# Fitting a nanobody to a helical patch on a nematode phosphatase

A protein surface that mixes charged side chains, hydroxyl groups and exposed hydrocarbon poses an awkward problem: a binder must cover the greasy parts while compensating the polar groups for the water they lose. Here that surface was a largely helical patch on a protein-tyrosine-phosphatase from the Meloidogyne incognita group, and the binder was a nanobody. All structures and binding effects described are computed predictions, not experimental findings.

Target sequence, possibly a single domain: MSLEESKLHQLGITHCVDATNIPNTKRFQGIDYLYVPIDDSLNVDVTKYFQGVADFVRGAKQKGGKTVIYCAAGISRAATLTIMTLVINEGLTLREAYYTVVSARPIIAPNLAFWRQMIAWENEKNGKTTVHLLKGMRNFDIMV

Starting nanobody: EVQLVESGGGLVQAGGSLRLSCVASGITSLSFAMAWYRQPPGNERDWVATIVRDRTFYADSVKGRFTVSRDNAKNTLYLQMNSLEPEDTATYYCWDLKRRIWGQGTLVTVSS

Here is the predicted structure of the unmutated complex.
Amino acid sequence: MSLEESKLHQLGITHCVDATNIPNTKRFQGIDYLYVPIDDSLNVDVTKYFQGVADFVRGAKQKGGKTVIYCAAGISRAATLTIMTLVINEGLTLREAYYTVVSARPIIAPNLAFWRQMIAWENEKNGKTTVHLLKGMRNFDIMV
Amino acid sequence: EVQLVESGGGLVQAGGSLRLSCVASGITSLSFAMAWYRQPPGNERDWVATIVRDRTFYADSVKGRFTVSRDNAKNTLYLQMNSLEPEDTATYYCWDLKRRIWGQGTLVTVSS
């Protein structure tokens, strides 16, 4: 996203959620930014950003805009934030949101800490869990 | 064995409509999560639409023109395609997200 202002306008992007945690990145004029300064690591608290990102995306949509949520690879941090935006804004269960996002982007793979935090969030807010992590799995397949 | 078979493709003029079907056999019900993809000639397979239980999601390029639906009694997934454009020309595939099974595809050609 560093030097592609014309591409953002071609895609109709009006809002960006920057989850790269890279300081001093270029900001293009006319685009609203939300910083989510998280690393893709197992000791990062991502939960505190879920509601704020969801609100930002919903606000953009209400203005007729489009939001892109990105990190370096788009596999873990951006996927996590996108999944939870669907949970919060669209009322999907975590399982439903995951299948929705993975259908559009098959390469997504939130890290295990992010999965635990998403599951805990769903349990705390809705009193249920719809995704279970299997002990001893060598990849991050979701049992649903 | 579980199989997905798409049908309903063909040649249609721009502005026209088609309804695609994807019939599942060898199972008692469709998965709760089903999707349509398309592969334009010479290009990679692109996501079109997803249905998760009763919720539907669409790629921006088809939003407002295409509708995904299903009939669980018939084990059939549908894609209603309206206001077709030449850019919609592709082989259309249904995908069972849980079982990870592709159909064989049905060709849609939209002439200008």
């Amino acid at each position: 996203m560093s030097l592609e202002e014309s591409k953002l306008h071609q895609l109709g992007i009006t809002h960006c959620v920057d989850a790269t945690n890279i300081p001093n990145t270029k900001r293009f004029q006319g685009i609203d930014y939300l910083y989510v300064p998280i690393d893709d690591s197992l000791n990062v608290d991502v939960t505190k950003y879920f509601q704020g990102v969801a609100d930002f995306v919903r606000g953009a949509k209400q203005k007729g805009g489009k939001t892109v949520i990105y990190c370096a690879a788009g596999i873990s941090r951006a996927a996590t934030l996108t999944i939870m935006t669907l949970v919060i804004n669209e009322g999907l269960t975590l399982r439903e949101a995951y299948y929705t996002v993975v259908s559009a982007r098959p390469i997504i793979a939130p890290n295990l800490a992010f999965w635990r935090q998403m599951i805990a969030w769903e349990n705390e807010k809705n009193g249920k869990t719809t995704v279970h992590l299997l002990k001893g799995m060598r990849n991050f397949d979701i049992m649903v | 064995e579980v199989q997905l078979v798409e049908s309903g493709g063909g040649l249609v003029q721009a502005g026209g409509s088609l309804r695609l079907s994807c019939v599942a056999s060898g199972i008692t019900s469709l998965s709760f999560a089903m999707a349509w993809y398309r592969q334009p000639p010479g290009n990679e397979r692109d996501w079109v639409a997803t249905i998760v239980r009763d919720r539907t999601f669409y790629a921006d390029s088809v939003k407002g023109r295409f509708t995904v639906s299903r009939d669980n009694a018939k084990n059939t997934l549908y894609l209603q395609m309206n206001s077709l454009e030449p850019e919609d020309t592709a082989t259309y595939y249904c995908w069972d997200l849980k079982r990870r099974i592709w159909g064989q595809g049905t060709l849609v050609t939209v002439s200008s």

Residues are numbered sequentially along each chain, not by an antibody scheme. Each variant was made from the running best, initially the starting nanobody.

## CDR2 and CDR1 along the target's helices

The p.Arg55His mutation in CDR2 was predicted to help binding. Arginine had lain against target Glu90 and Leu92, forming both a salt bridge and a backbone hydrogen bond with the glutamate. Histidine kept only the Leu92 contact, so the contacts alone did not explain the gain. Possibly the shorter side chain cost less to immobilize. His55 was carried forward.

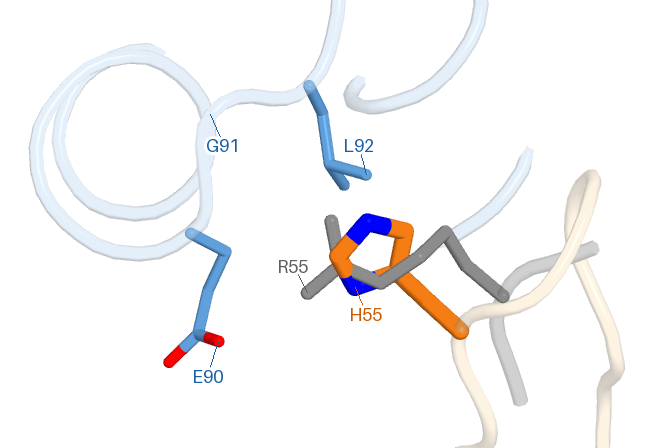
The p.Arg55His site with target Glu90, Gly91 and Leu92, showing the old side chain in gray, the new one in orange and the target in blue. Throughout, dashed lines are the polar contacts of just the one model drawn; the discussion ignores those that don't recur across predictions.

Benchmarked against the running best, the CDR1 variant p.Phe32Trp with p.Ala33Trp ranked far lower for predicted binding. Binder Phe32 had rested on target Arg95, Glu96 and Tyr99, with binder Ala33 also against that tyrosine. The variant could not be placed reliably on the target. Adjacent indoles may have overcrowded the site, though neither was tested alone.

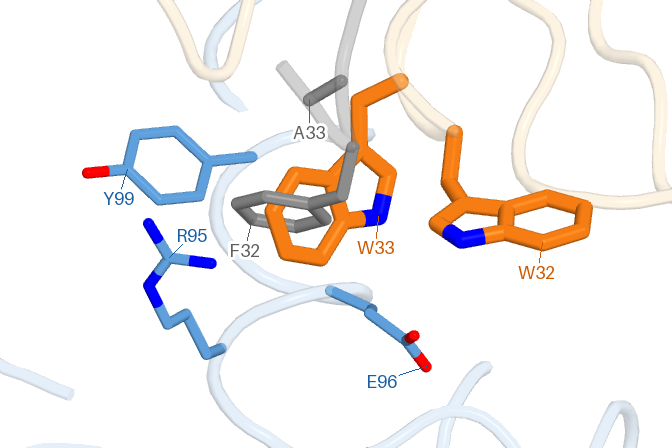
The p.Phe32Trp and p.Ala33Trp sites with target Arg95, Glu96 and Tyr99.

## CDR3 and its neighbours around target Tyr99 and Ser103

The CDR3 variant p.Leu97Tyr with p.Lys98Gly was expected to bind far less avidly than the running best. Leucine had contacted target Tyr99 and Ser103, while lysine had sat near the similarly charged target Arg95. Removing that charge might have eased repulsion, yet no dependable binding orientation emerged. Tyrosine's bulk or glycine's flexibility could have disturbed the loop.

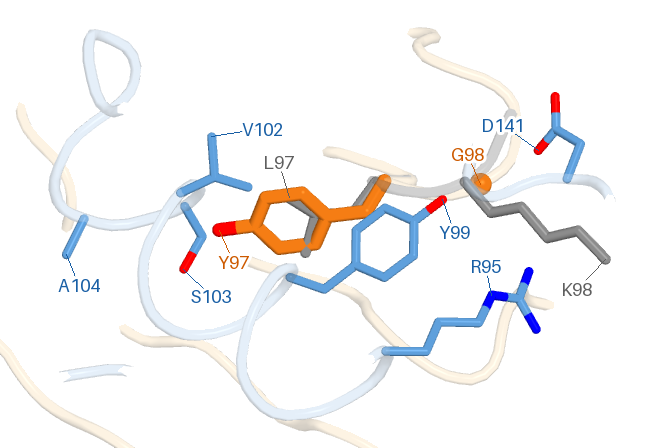
The p.Leu97Tyr and p.Lys98Gly variant laid onto the earlier pose, near target Arg95, Tyr99 and Ser103.

With p.Phe57Tyr in CDR2 and p.Leu97Tyr in CDR3, the nanobody was predicted to associate far less readily than the running best. Binder Phe57 had covered target Leu92 and Thr100, and binder Leu97 had met target Tyr99 and Ser103; the new contacts were uncertain. The recurrence of binder Tyr97 cast suspicion on it, although burying a hydroxyl at position 57 might also have been costly.

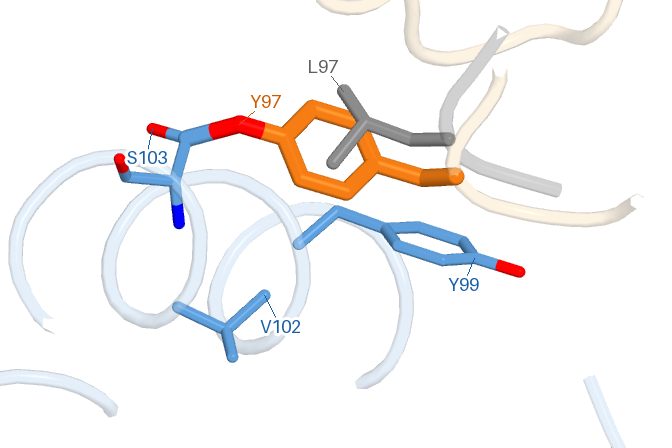
The p.Leu97Tyr site with target Tyr99, Val102 and Ser103.

Modelled engagement of the target by the p.Leu97Pro and p.Lys98Val variant intensified. Proline retained leucine's contact with target Ser103, while valine took over the packing against target Tyr99 and removed the positive charge near target Arg95. In the binder framework, Trp47 lost contact with target Ser103, but Tyr37 settled against that serine and gained a hydrogen bond to the backbone of target Ala104. Less repulsion and a closer fit plausibly both contributed, and both mutations were kept.

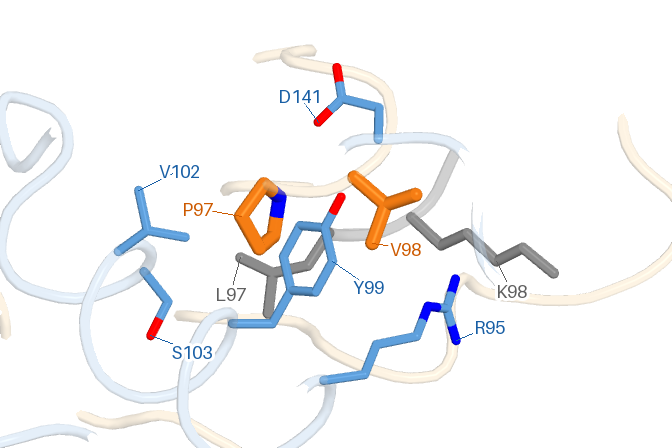
The p.Leu97Pro and p.Lys98Val sites with target Arg95, Tyr99 and Ser103.

## The loops facing target Glu96 and Ser103

Together, p.Arg53Asn in CDR2 and p.Trp95Tyr in CDR3 helped predicted binding. Arginine's salt bridge with target Glu96 became a hydrogen bond from asparagine. Binder Trp95 had only grazed target Ser103, and tyrosine grazed both it and target Pro106. Exposed salt bridges often yield little because water competes for the charges, so a compact amide may have sufficed. Neither mutation could be credited alone, and both entered the running best.

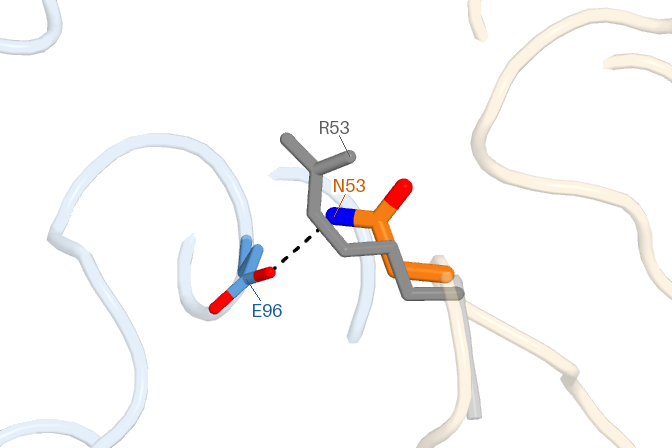
The p.Arg53Asn site with target Glu96.

Set against that running best, the CDR2 variant p.Val52Gln with p.Asn53Ile ranked far lower for computed binding. Valine had nestled against target Glu96 and Thr100, beside the asparagine that hydrogen-bonded to the glutamate. No trustworthy complex emerged. The pair put a polar group at a packing position and hydrocarbon at a hydrogen-bonding one, and either mismatch could have mattered.

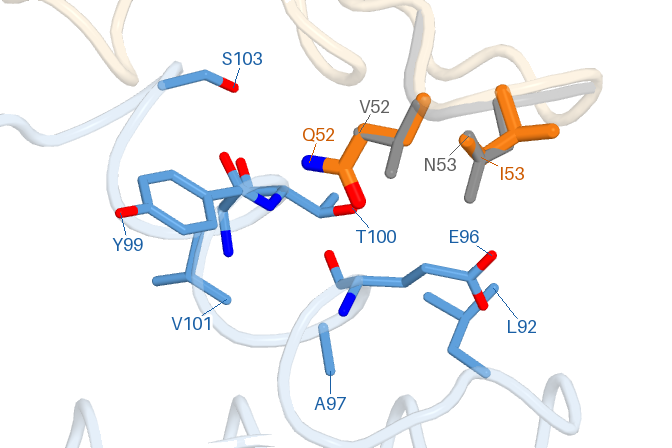
The p.Val52Gln and p.Asn53Ile variant laid onto the earlier pose, near target Leu92, Glu96 and Thr100.

## The floor and rim of the binding face

The variant combining p.Ala35Ser in CDR1 with p.Val98Ile in CDR3 was predicted to bind far less avidly than the running best. Alanine had lightly touched target Ser103, whereas serine found no lasting partner. The nanobody shifted, and its Phe32 lost contact with target Glu96. Where valine had sat against target Tyr99, isoleucine merely brushed target Pro110, Trp115 and Ile142. This suggested little tolerance for added bulk at one or both positions.

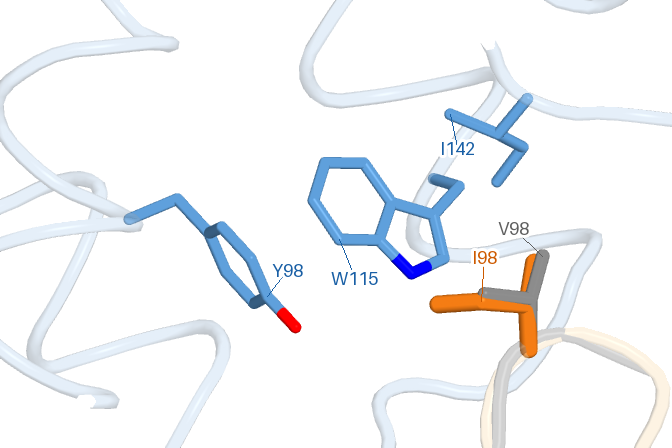
The p.Val98Ile site with target Tyr98, Trp115 and Ile142, the old binder laid onto the new pose.

Carrying p.Ala35Tyr alone, the nanobody was expected to associate far less readily than the running best. In place of alanine's light touch on target Ser103, tyrosine lay against target Ile107 and hydrogen-bonded to the backbone of target Pro106 and Ile108. These contacts, however, belonged to a different binding orientation. The ring probably could not fit the original one, a reminder that new hydrogen bonds need not improve an interface.

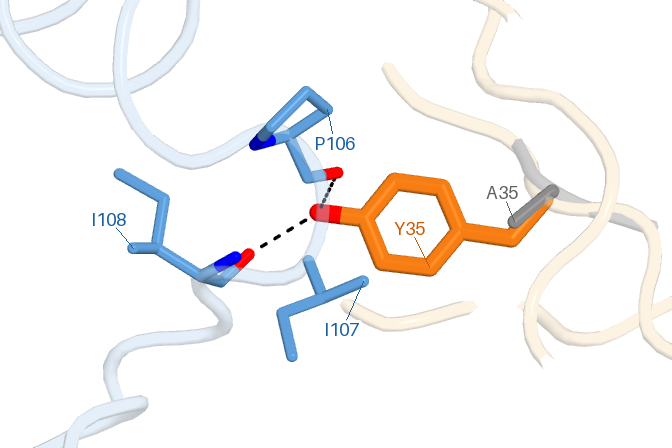
The p.Ala35Tyr site with target Pro106, Ile107 and Ile108, the old binder laid onto the new pose.

The combination of p.Phe32His in CDR1 and p.His55Pro in CDR2 greatly hurt predicted binding. Phenylalanine had spanned target Arg95, Glu96 and Tyr99, and binder His55 had leaned on target Leu92, but the variant's placement was unresolved. A smaller, more polar ring might have packed less well, or proline might have distorted CDR2.

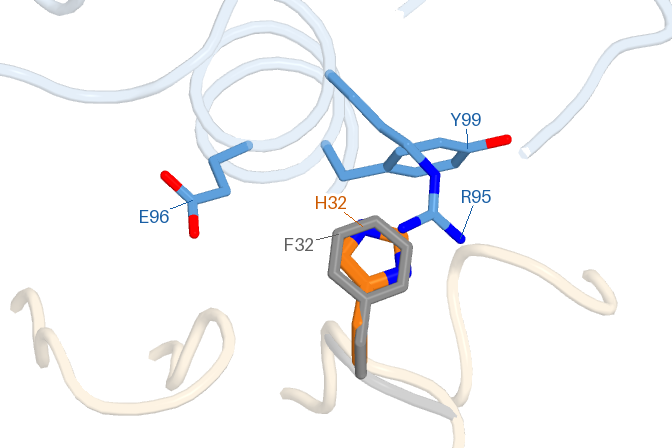
The p.Phe32His site with target Arg95, Glu96 and Tyr99, the variant laid onto the earlier pose.

## CDR3 beside target Tyr98 and Tyr99

Predicted engagement of the target by the p.Arg100Gln variant persisted essentially unchanged. This CDR3 arginine had only skimmed target Tyr98, and glutamine made no consistent contact, suggesting that the charge contributed little. The running best retained arginine.

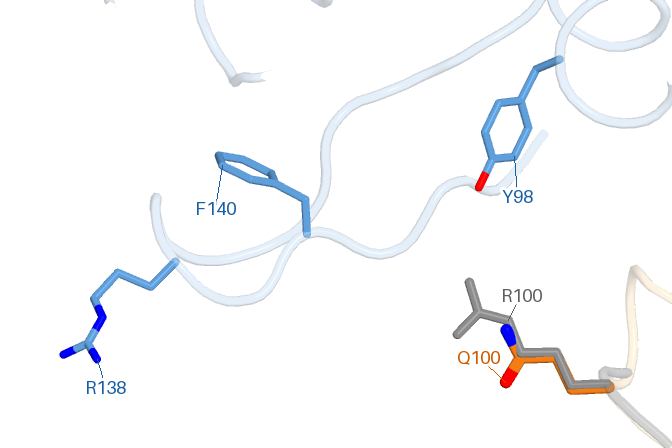
The p.Arg100Gln site with target Tyr98, Arg138 and Phe140.

Compared with the running best, the p.Pro97Ile variant ranked far lower for modelled binding. Isoleucine reached target Tyr99 as well as Ser103, much as the original leucine had. The framework contacts also reverted: binder Trp47 regained target Ser103, while binder Tyr37 lost its packing there and its hydrogen bond to the target Ala104 backbone. This mutation isolated proline's importance, which probably lay in letting the neighbouring framework sit closely against the helix.

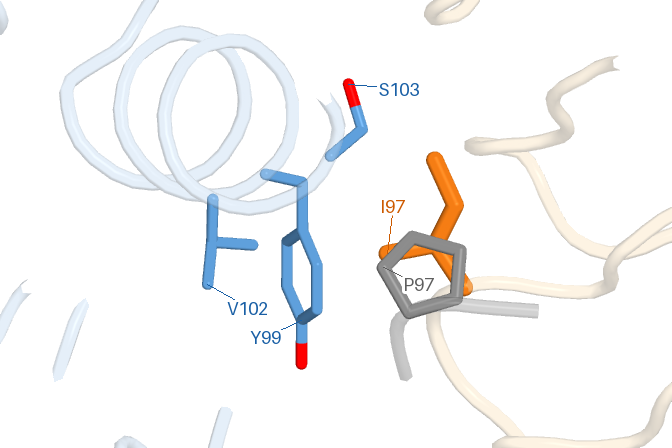
The p.Pro97Ile site with target Tyr99, Val102 and Ser103.

## The helix face from target Arg95 to Ser103

The variant pairing p.Phe32Gln in CDR1 with p.Thr50Ile in CDR2 was expected to bind far less avidly than the running best. It gave up the ring lying across target Arg95, Glu96 and Tyr99, along with the threonine that touched and hydrogen-bonded to target Ser103. No convincing arrangement was found, and losing either the aromatic surface or the hydroxyl could have been responsible.

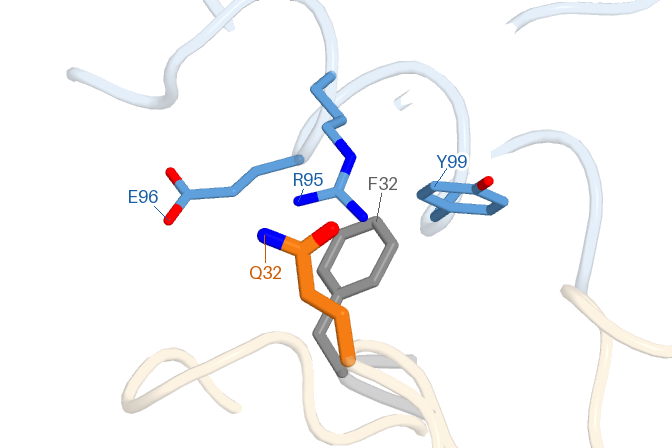
The p.Phe32Gln site with target Arg95, Glu96 and Tyr99.

With p.Asn53Tyr in CDR2 and p.Arg100Tyr in CDR3, the nanobody was predicted to associate far less readily than the running best. Binder Tyr53 pressed against target Glu96 without asparagine's hydrogen bond, and binder Phe32 lost contact with that glutamate. Binder Tyr100 lacked even arginine's faint touch on target Tyr98. Since position 100 had tolerated glutamine, the ring beside the carboxylate seemed the likelier cause, though it was not isolated.

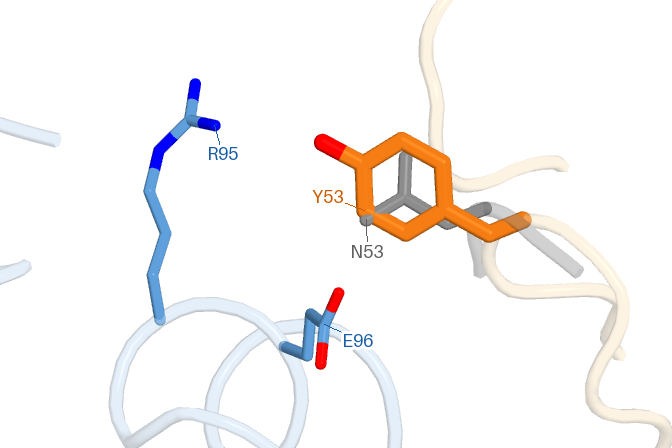
The p.Asn53Tyr site with target Arg95 and Glu96.

Computed engagement of the target by the CDR2 variant p.Thr50Tyr with p.Val52Asn waned sharply. Threonine had hydrogen-bonded to target Ser103 and valine had fitted against target Glu96 and Thr100, but their replacements could not be positioned with confidence. Tyrosine may have been too long to reproduce the bond, and asparagine too polar to replace valine.

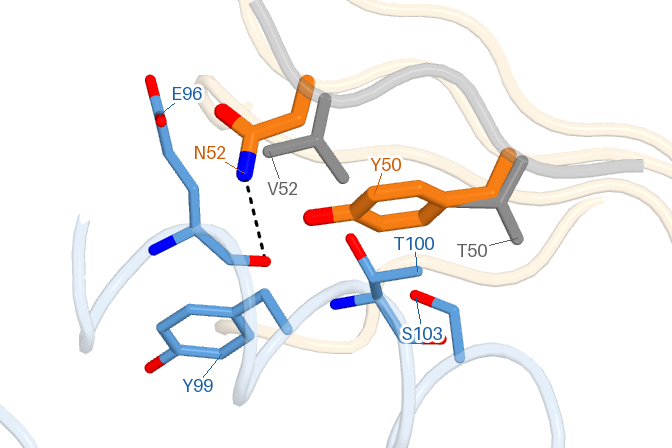
The p.Thr50Tyr and p.Val52Asn sites with target Glu96, Tyr99, Thr100 and Ser103.

## The whole interface

The overall best design carried p.Arg53Asn, p.Arg55His, p.Trp95Tyr, p.Leu97Pro and p.Lys98Val. It ranked far above the starting nanobody for predicted binding, and its interface was modelled with confidence.

Final nanobody: EVQLVESGGGLVQAGGSLRLSCVASGITSLSFAMAWYRQPPGNERDWVATIVNDHTFYADSVKGRFTVSRDNAKNTLYLQMNSLEPEDTATYYCYDPVRRIWGQGTLVTVSS

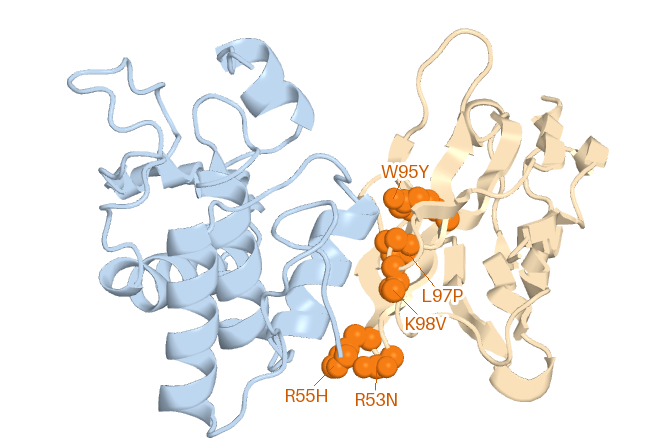
The final complex, with the target pale blue, the binder pale orange and side chains that differ from the start as orange spheres.

The predictions favored a close fit around target Ser103 and Ala104, built from hydrogen-bonding Tyr37 and Thr50, aromatic Trp47, compact Pro97 and small Ala35 in the binder. Around target Tyr99, they favored nonpolar packing by binder Phe32, Ala33 and Val98, with no positive charge at 98. Target Glu96 was best served by binder Val52 beside a short hydrogen-bonding Asn53, and target Leu92 by the rings of binder His55 and Phe57. Binder Asp60 supplied a salt bridge to target Lys66 but, like binder Tyr37 and Trp47, was never varied.

The clearest things to avoid in the binder were a large ring at 35 and isoleucine in place of proline at 97. More tentatively, because the evidence came from paired mutations, the predictions disfavored replacing Phe32 or Thr50, making position 52 polar, or putting bulky hydrophobic groups at 53. Overall, they favored compact side chains at the centre of the interface, with aromatic rings packed around them.